Q: The target is Vitellogenin-1 (vit-1) from Caenorhabditis elegans: SVCKVQKNQIRTFDDVLYNTPLTTCYSLIAKDCSEEPTFAVLSKKTEKNSEEMIIKVIRGEQEIVAQLQNEEIRVKVDGKKILSEDYSAHQIERLGESDIVIELPEGEVRFDGYTIKTQLPSYSRKNQLCGLCGNNDDESTNEFYTSDNTETKDIEEFHRSYLLKNEECE

The starting antibody Fv is: VH: EVQLVQSGAEVKKPGSSVKVSCKASGGTFSYYAISWVRQAPGQGLEWMGVIIPIFGKANYAQKFQGRVTITADESTSTAYMELSSLRSEDTAVYYCARGPGYRTTFDYWGQGTLVTVSS VL: NFMLTQPHSVSESPGKTVTISCTRSSGSIASNFVQWYQQRPGSAPTTVIYEDYQRPSGVPDRFSGSIDSSSNSASLTISGLKTEDEADYYCQSYDSSNHYWVFGGGTKLTVL

Predicted structure:
Amino acid sequence: SVCKVQKNQIRTFDDVLYNTPLTTCYSLIAKDCSEEPTFAVLSKKTEKNSEEMIIKVIRGEQEIVAQLQNEEIRVKVDGKKILSEDYSAHQIERLGESDIVIELPEGEVRFDGYTIKTQLPSYSRKNQLCGLCGNNDDESTNEFYTSDNTETKDIEEFHRSYLLKNEECE
Amino acid sequence: EVQLVQSGAEVKKPGSSVKVSCKASGGTFSYYAISWVRQAPGQGLEWMGVIIPIFGKANYAQKFQGRVTITADESTSTAYMELSSLRSEDTAVYYCARGPGYRTTFDYWGQGTLVTVSS
Amino acid sequence: NFMLTQPHSVSESPGKTVTISCTRSSGSIASNFVQWYQQRPGSAPTTVIYEDYQRPSGVPDRFSGSIDSSSNSASLTISGLKTEDEADYYCQSYDSSNHYWVFGGGTKLTVL
Repeated sequence: SVCKVQKNQIRTFDDVLYNTPLTTCYSLIAKDCSEEPTFAVLSKKTEKNSEEMIIKVIRGEQEIVAQLQNEEIRVKVDGKKILSEDYSAHQIERLGESDIVIELPEGEVRFDGYTIKTQLPSYSRKNQLCGLCGNNDDESTNEFYTSDNTETKDIEEFHRSYLLKNEECE
Repeated sequence: EVQLVQSGAEVKKPGSSVKVSCKASGGTFSYYAISWVRQAPGQGLEWMGVIIPIFGKANYAQKFQGRVTITADESTSTAYMELSSLRSEDTAVYYCARGPGYRTTFDYWGQGTLVTVSS
Repeated sequence: NFMLTQPHSVSESPGKTVTISCTRSSGSIASNFVQWYQQRPGSAPTTVIYEDYQRPSGVPDRFSGSIDSSSNSASLTISGLKTEDEADYYCQSYDSSNHYWVFGGGTKLTVL
């Protein structure tokens, strides 16, 4: 299953398409919500009216942040800039000047500054995923579950529940 | 600027529990590691455990496994440490400390919370 | 598990240089990054060195860190000692095998 985020839209793991006007605050895209969490994928816009994003991947004990700068993907691992020759030591693969793959425990995240593709095995996690990409339960419904696992029909409420607020973003 | 503000000092009896809070401000709470470190009078620093709030599950030092519970409330940007079955040797200043990941430096420390356990 | 051993105390005069050692009991000191914290009396610790050699913003360049694989130790060096440097200093490293942080026992620096 693949979740795709681009152009203010999300296509979930369960193939549900909806508009998601991400903000300059990080939002939770996909997370392992099992009792032994192993990863989280977050994203924010670089600017309010931009389609360009910054991605944050929390993988085990590491934090990986990537963004497009001067037409080149810049990667930081735990706050330290990593050069492309060191990517493989961090389970990151460069596919082009602006295109990378970040390995997850049971999948991967592909990012080029404008599109986030999170690929995970179908059904192997047994509805233990949460975030804007949905729960990967192979149901193509319009039902959305907030971060406290409450069903809602309100896209804005669904969105707000995964927004990581702080005073320095909107 | 990032600040970690802890709850006030407490006096407890042996066998009881204490819950210390650590409220973060001036930064993003959910994806930073919050560790708890204690310091008995005249002694060094001792790491107790850690949580990254977005994962929701804490890891504990073996010494404290079964007695300590570390939790986080993302809506209030507050981490908590609860230590049960208190003994007099648990008398210490308890600090929270933040870092960008489990294995990175602590970049900010709370002011400390004195917990006194006396019979 | 490994231990980090520091001298209990060191002293030196203003303007001079002091070095505080941090020796790892088993496994290589180079296996994980070493941090150094300063703690003044009655205050919370603050970071003076992270990732072996790096200074946080606001820490003077007279603080430096080093790693010596032959003695299996890390060192904090403070040059141009000032009276405000009088504090306790702790080294710290991660134990990857047991998934927790190890602190050294601490060193009291007296500036006379």

What is the site like?

A: It combines hydrophobic strand residues, including Leu28, Leu42 and Ile58, with loops bearing Tyr26, Glu61, Asp78, Lys80, Leu164 and Asn166. Binder residues are marked HC or LC for heavy or light chain and numbered sequentially along each; unmarked residues are the target's. All structures and binding changes here are computed, with no measurement to confirm them.

Q: What do HC S30R, Y31N and G101S do to the starting sequence?

A: The variant ranks just as poorly. Neither sequence has a reliable pose, so there are no contacts to interpret, and the start remains the parent sequence.

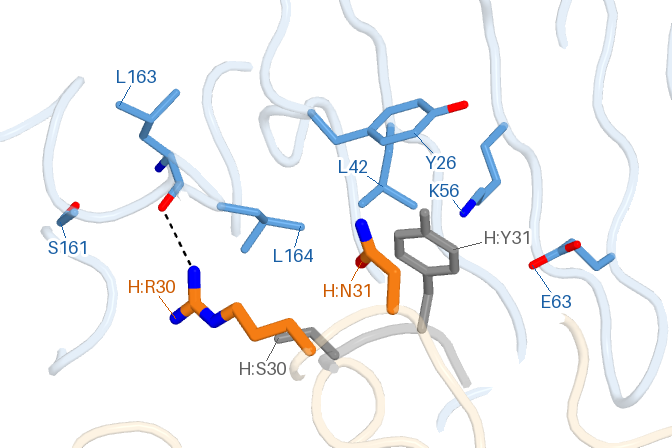
HC Y31N and S30R with target Tyr26, Leu42 and Leu164, showing old side chains in gray, new ones in orange and target residues in blue. Only one of the repeated predictions is pictured each time, with dashes for its possible hydrogen bonds; only those that persist from model to model count as bonds in the text.

Q: What about HC I52R with LC F33Y?

A: The ranking stays equally low. Adding a positive charge and a hydroxyl leaves the antibody's placement uncertain, and neither substitution is kept.

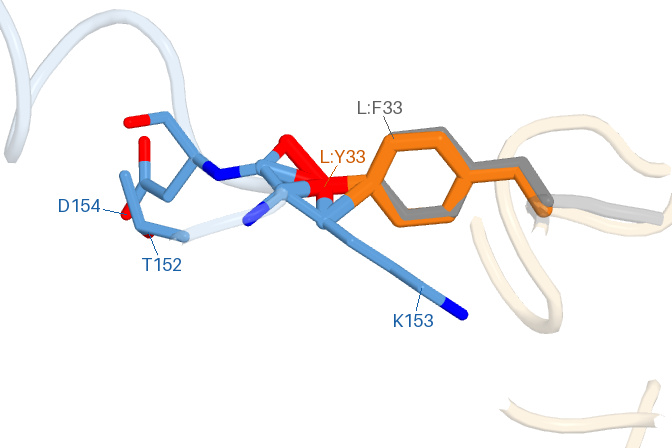
LC F33Y with target Thr152, Lys153 and Asp154, the old binder overlaid on the new pose.

Q: And HC Y31T and G101N with LC N32D?

A: This variant ranks far higher and becomes the parent sequence. A defined pose emerges, in which HC Thr31 grazes Leu42, Lys56, Glu63 and Leu164, while HC Asn101 rests against Asp78. LC Asp32 has no consistent partner. Removing a bulky ring and replacing a flexible glycine may help the loops settle, but the effects cannot be separated.

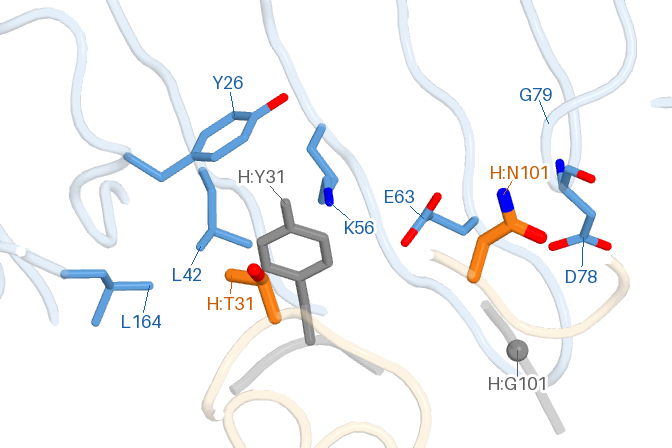
HC Y31T and G101N with target Leu42, Lys56, Glu63, Asp78 and Leu164.

Q: How do HC S30R and A33V fare with LC D32N?

A: They are strongly disfavored by the calculation, and the pose becomes unreliable. Of the replaced residues, only HC Ser30 has a steady contact, with Leu164. Arginine may be too large there, though either other substitution could contribute.

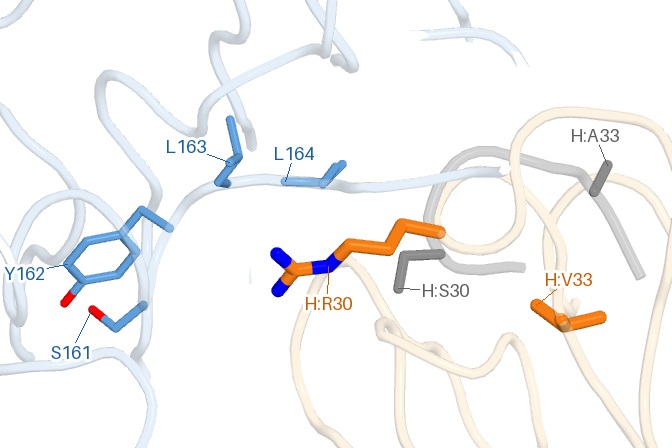
HC S30R and A33V with target Ser161 through Leu164.

Q: What does HC T31I do?

A: It is predicted to boost binding and joins the parent sequence. Threonine's glancing contacts give way to isoleucine packing against Tyr26. A nonpolar side chain on that aromatic ring plausibly outweighs the contacts lost between HC Ile54 and Leu164 and between HC Arg103 and Lys80.

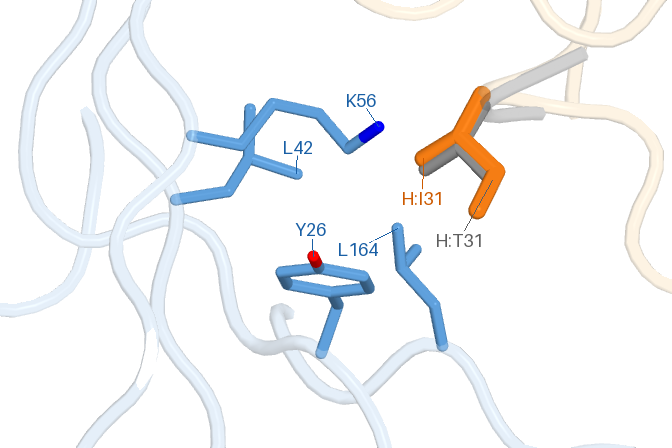
HC T31I with target Tyr26, Leu42, Lys56 and Leu164.

Q: And HC T28Y together with I52R?

A: The pair ranks lower. HC Tyr28 trades threonine's hydrogen bond to Asn166 for one to the Tyr26 backbone, and lies against Tyr26, Leu164 and Asn166. HC Arg52 meets Ile58 more fully than isoleucine does. However, the pose shifts, parting HC Ser30 from Leu164, HC Ile31 from Tyr26 and HC Ile54 from Leu28, which may cost more than the new contacts repay.

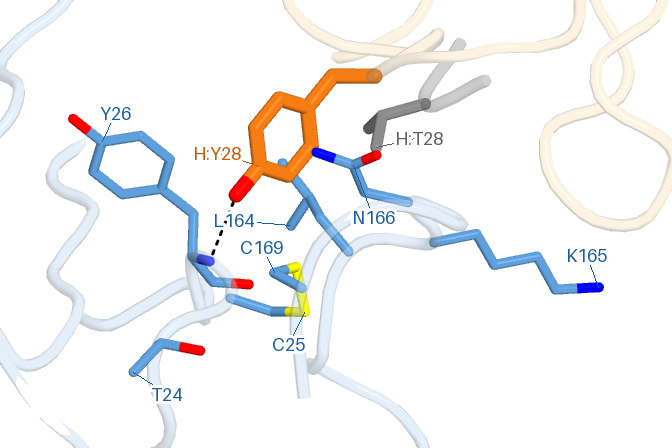
HC T28Y with target Tyr26, Leu164 and Asn166.

Q: What happens with HC I54L?

A: It is predicted to destabilize the complex greatly. Leucine keeps the packing against Leu28 and Leu42 and the backbone hydrogen bond to Lys31, so its own contacts do not explain the drop. Its different branching may disturb nearby loops: HC Ile31 moves from Tyr26 to Leu164, HC Ser30 loses Leu164, and HC Asn101 leaves Asp78.

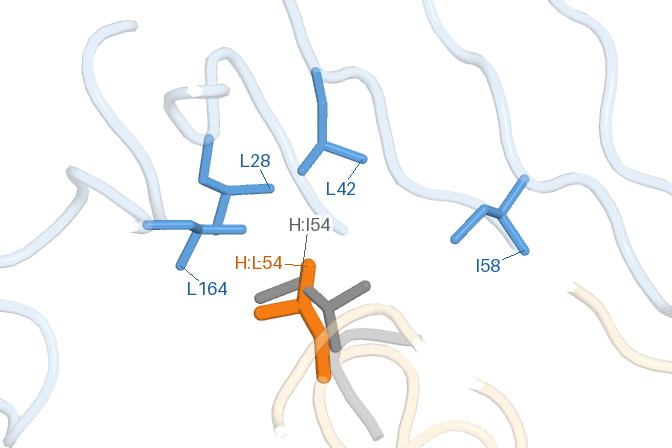
HC I54L with target Leu28, Leu42, Ile58 and Leu164.

Q: And HC I52R alone?

A: It ranks far lower. Arginine again makes fuller contact with Ile58, but HC Ser30, HC Ile31 and HC Ile54 lose Leu164, Tyr26 and Leu28, respectively. HC Glu1 also approaches the similarly charged Glu168. The long, charged side chain seems to fit only at the expense of packing elsewhere.

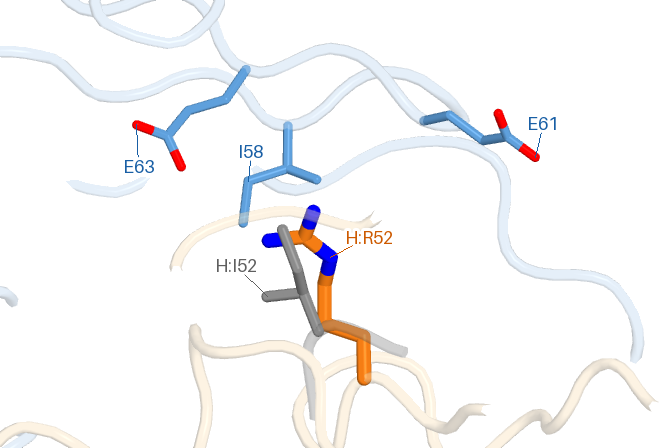
HC I52R with target Ile58, Glu61 and Glu63.

Q: What about HC T28Y alone?

A: The calculation disfavors it. Tyrosine again exchanges the Asn166 hydrogen bond for one to the Tyr26 backbone and broader packing. HC Arg103 gains a salt bridge to Asp78, while HC Tyr102 loses Gln62. Given those gains, the contacts offer no clear explanation.

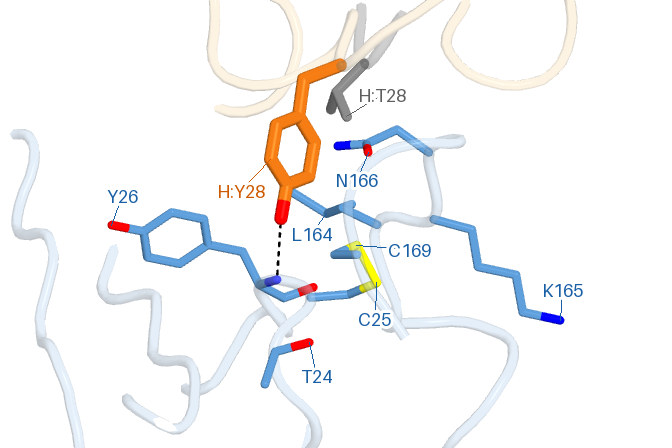
HC T28Y with target Tyr26, Leu164 and Asn166.

Q: How about HC I31T and A33V with LC F33Y?

A: Together they are predicted to diminish binding. HC Thr31 leaves Tyr26 for Leu42, Ile58 and a hydrogen bond to Lys56. HC Val33, like alanine, finds no steady partner, and LC Tyr33 only brushes Lys80. The pose moves, breaking the HC Thr28 bond to Asn166 and the HC Ile54 contact with Leu28, which may account for the decline.

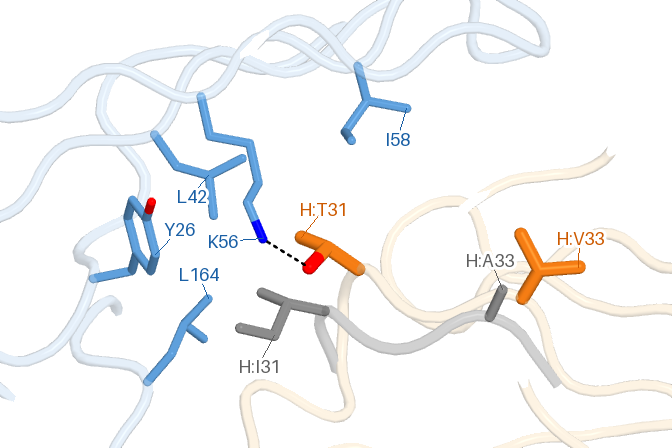
HC I31T and A33V with target Tyr26, Leu42, Lys56 and Ile58.

Q: And HC T105P with LC F33Y?

A: This pair is predicted to stabilize the complex, and both enter the parent sequence. LC Tyr33 lies against Lys80, where phenylalanine makes no lasting contact. HC Pro105, like the threonine it replaces, has no steady target contact, but may stiffen the third heavy-chain loop. Either substitution could supply the gain.

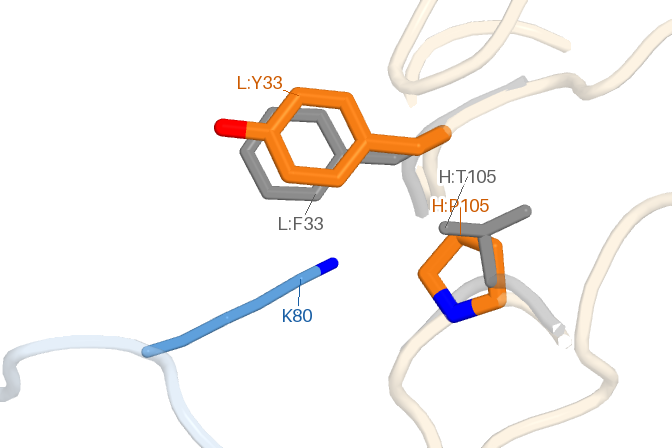
LC F33Y and HC T105P with target Lys80.

Q: What do HC T28Y and A33V do with LC S96R?

A: The variant ranks far lower. LC Arg96 forms a salt bridge to Asp78 that serine cannot, HC Tyr28 repeats its earlier contacts, and HC Val33 remains unengaged. In the shifted pose, HC Ile54 loses both Leu28 and Leu42, and HC Ser30 loses Leu164. The charge pair apparently cannot make up for that packing.

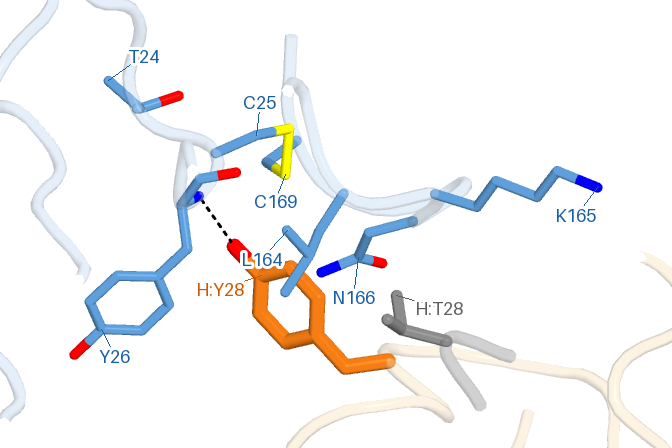
HC T28Y with target Tyr26, Leu164 and Asn166.

Q: And HC T28Y and I52R with LC N98L?

A: These are slightly disfavored. HC Tyr28 makes its usual exchange, HC Arg52 skims Glu61 in place of isoleucine's packing against Ile58, and LC Leu98 gives up asparagine's faint contact with Glu61. The antibody shifts, again separating HC Ile54 from Leu28. Why the penalty is so mild is unclear.

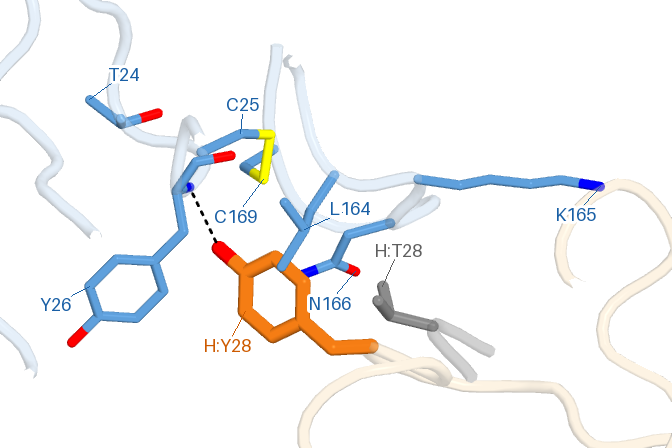
HC T28Y with target Tyr26, Leu164 and Asn166.

Q: What about HC I31T, A33V and P105Y?

A: Predicted binding diminishes sharply, and no dependable pose remains. The variant removes both the isoleucine that meets Tyr26 and the proline that may brace its loop, while adding bulk at HC position 33. No single substitution can be blamed.

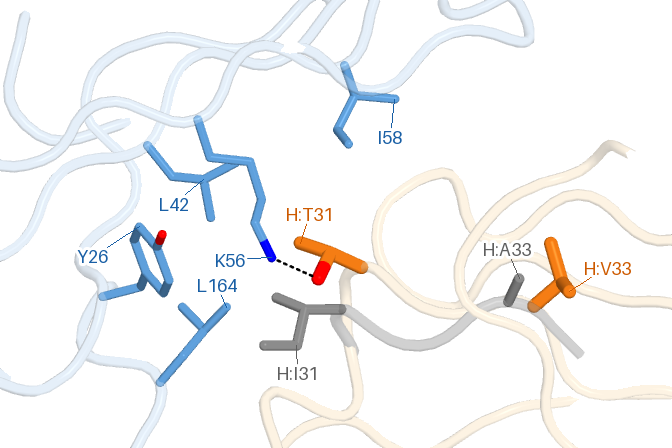
HC I31T and A33V with target Tyr26, Leu42 and Leu164.

Q: And HC T28Y with LC N98L?

A: It ranks about level, so the parent sequence stays. HC Tyr28 again bonds to the Tyr26 backbone instead of Asn166, and LC Leu98 loses the light touch on Glu61. HC Asn59 gains a hydrogen bond to Glu61, while HC Ile54 loses Leu42 and HC Tyr102 loses Ile58. Gains and losses may roughly cancel.

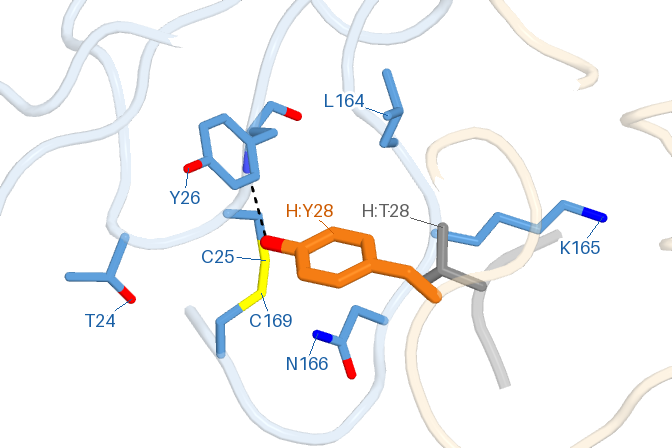
HC T28Y with target Tyr26, Leu164 and Asn166.

Q: Which design comes out best overall?

A: The one carrying HC Y31I, G101N and T105P with LC N32D and F33Y, which ranks far higher than the start and has a confidently predicted interface: VH: EVQLVQSGAEVKKPGSSVKVSCKASGGTFSIYAISWVRQAPGQGLEWMGVIIPIFGKANYAQKFQGRVTITADESTSTAYMELSSLRSEDTAVYYCARGPNYRTPFDYWGQGTLVTVSS VL: NFMLTQPHSVSESPGKTVTISCTRSSGSIASDYVQWYQQRPGSAPTTVIYEDYQRPSGVPDRFSGSIDSSSNSASLTISGLKTEDEADYYCQSYDSSNHYWVFGGGTKLTVL

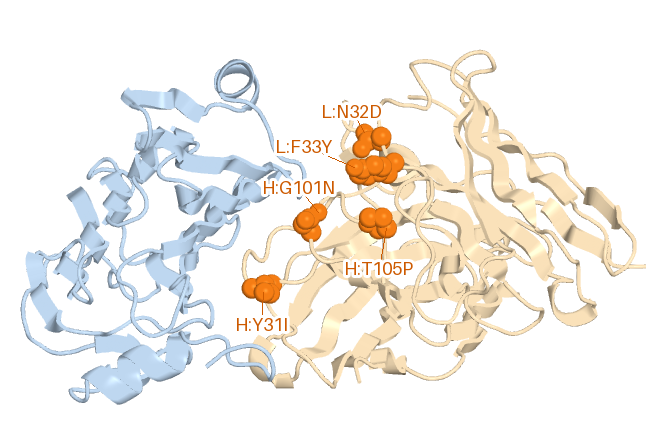
The whole final complex, target pale blue and binder pale orange, with side chains that differ from the start as orange spheres.

Q: What does this target want from a binder?

A: The predictions favor a nonpolar heavy-chain center: HC Ile31 on Tyr26, HC Ile52 on Ile58, HC Ile54 on Leu28 and Leu42, and HC Phe55 across Pro37 to Phe39, Ile58 and Arg59. Small polar residues flank it, with HC Thr28 bonding to Asn166 and HC Ser30 against Leu164. HC Asn101 meets Glu63 and Asp78, while the ring of HC Tyr102 covers Ile58, Glu61 and Gln62. Lys80 takes an acid and an aromatic partner, forming a salt bridge with LC Asp32 and packing against LC Tyr33.

Single substitutions support only the choices at HC positions 28, 31, 52 and 54. The calculation argues against leucine at HC 54 and arginine at HC 52, and finds no advantage in tyrosine at HC 28. Every variant containing HC A33V also ranks lower, though it never appears alone. Above all, the predictions favor preserving the hydrophobic packing over adding contacts that displace it.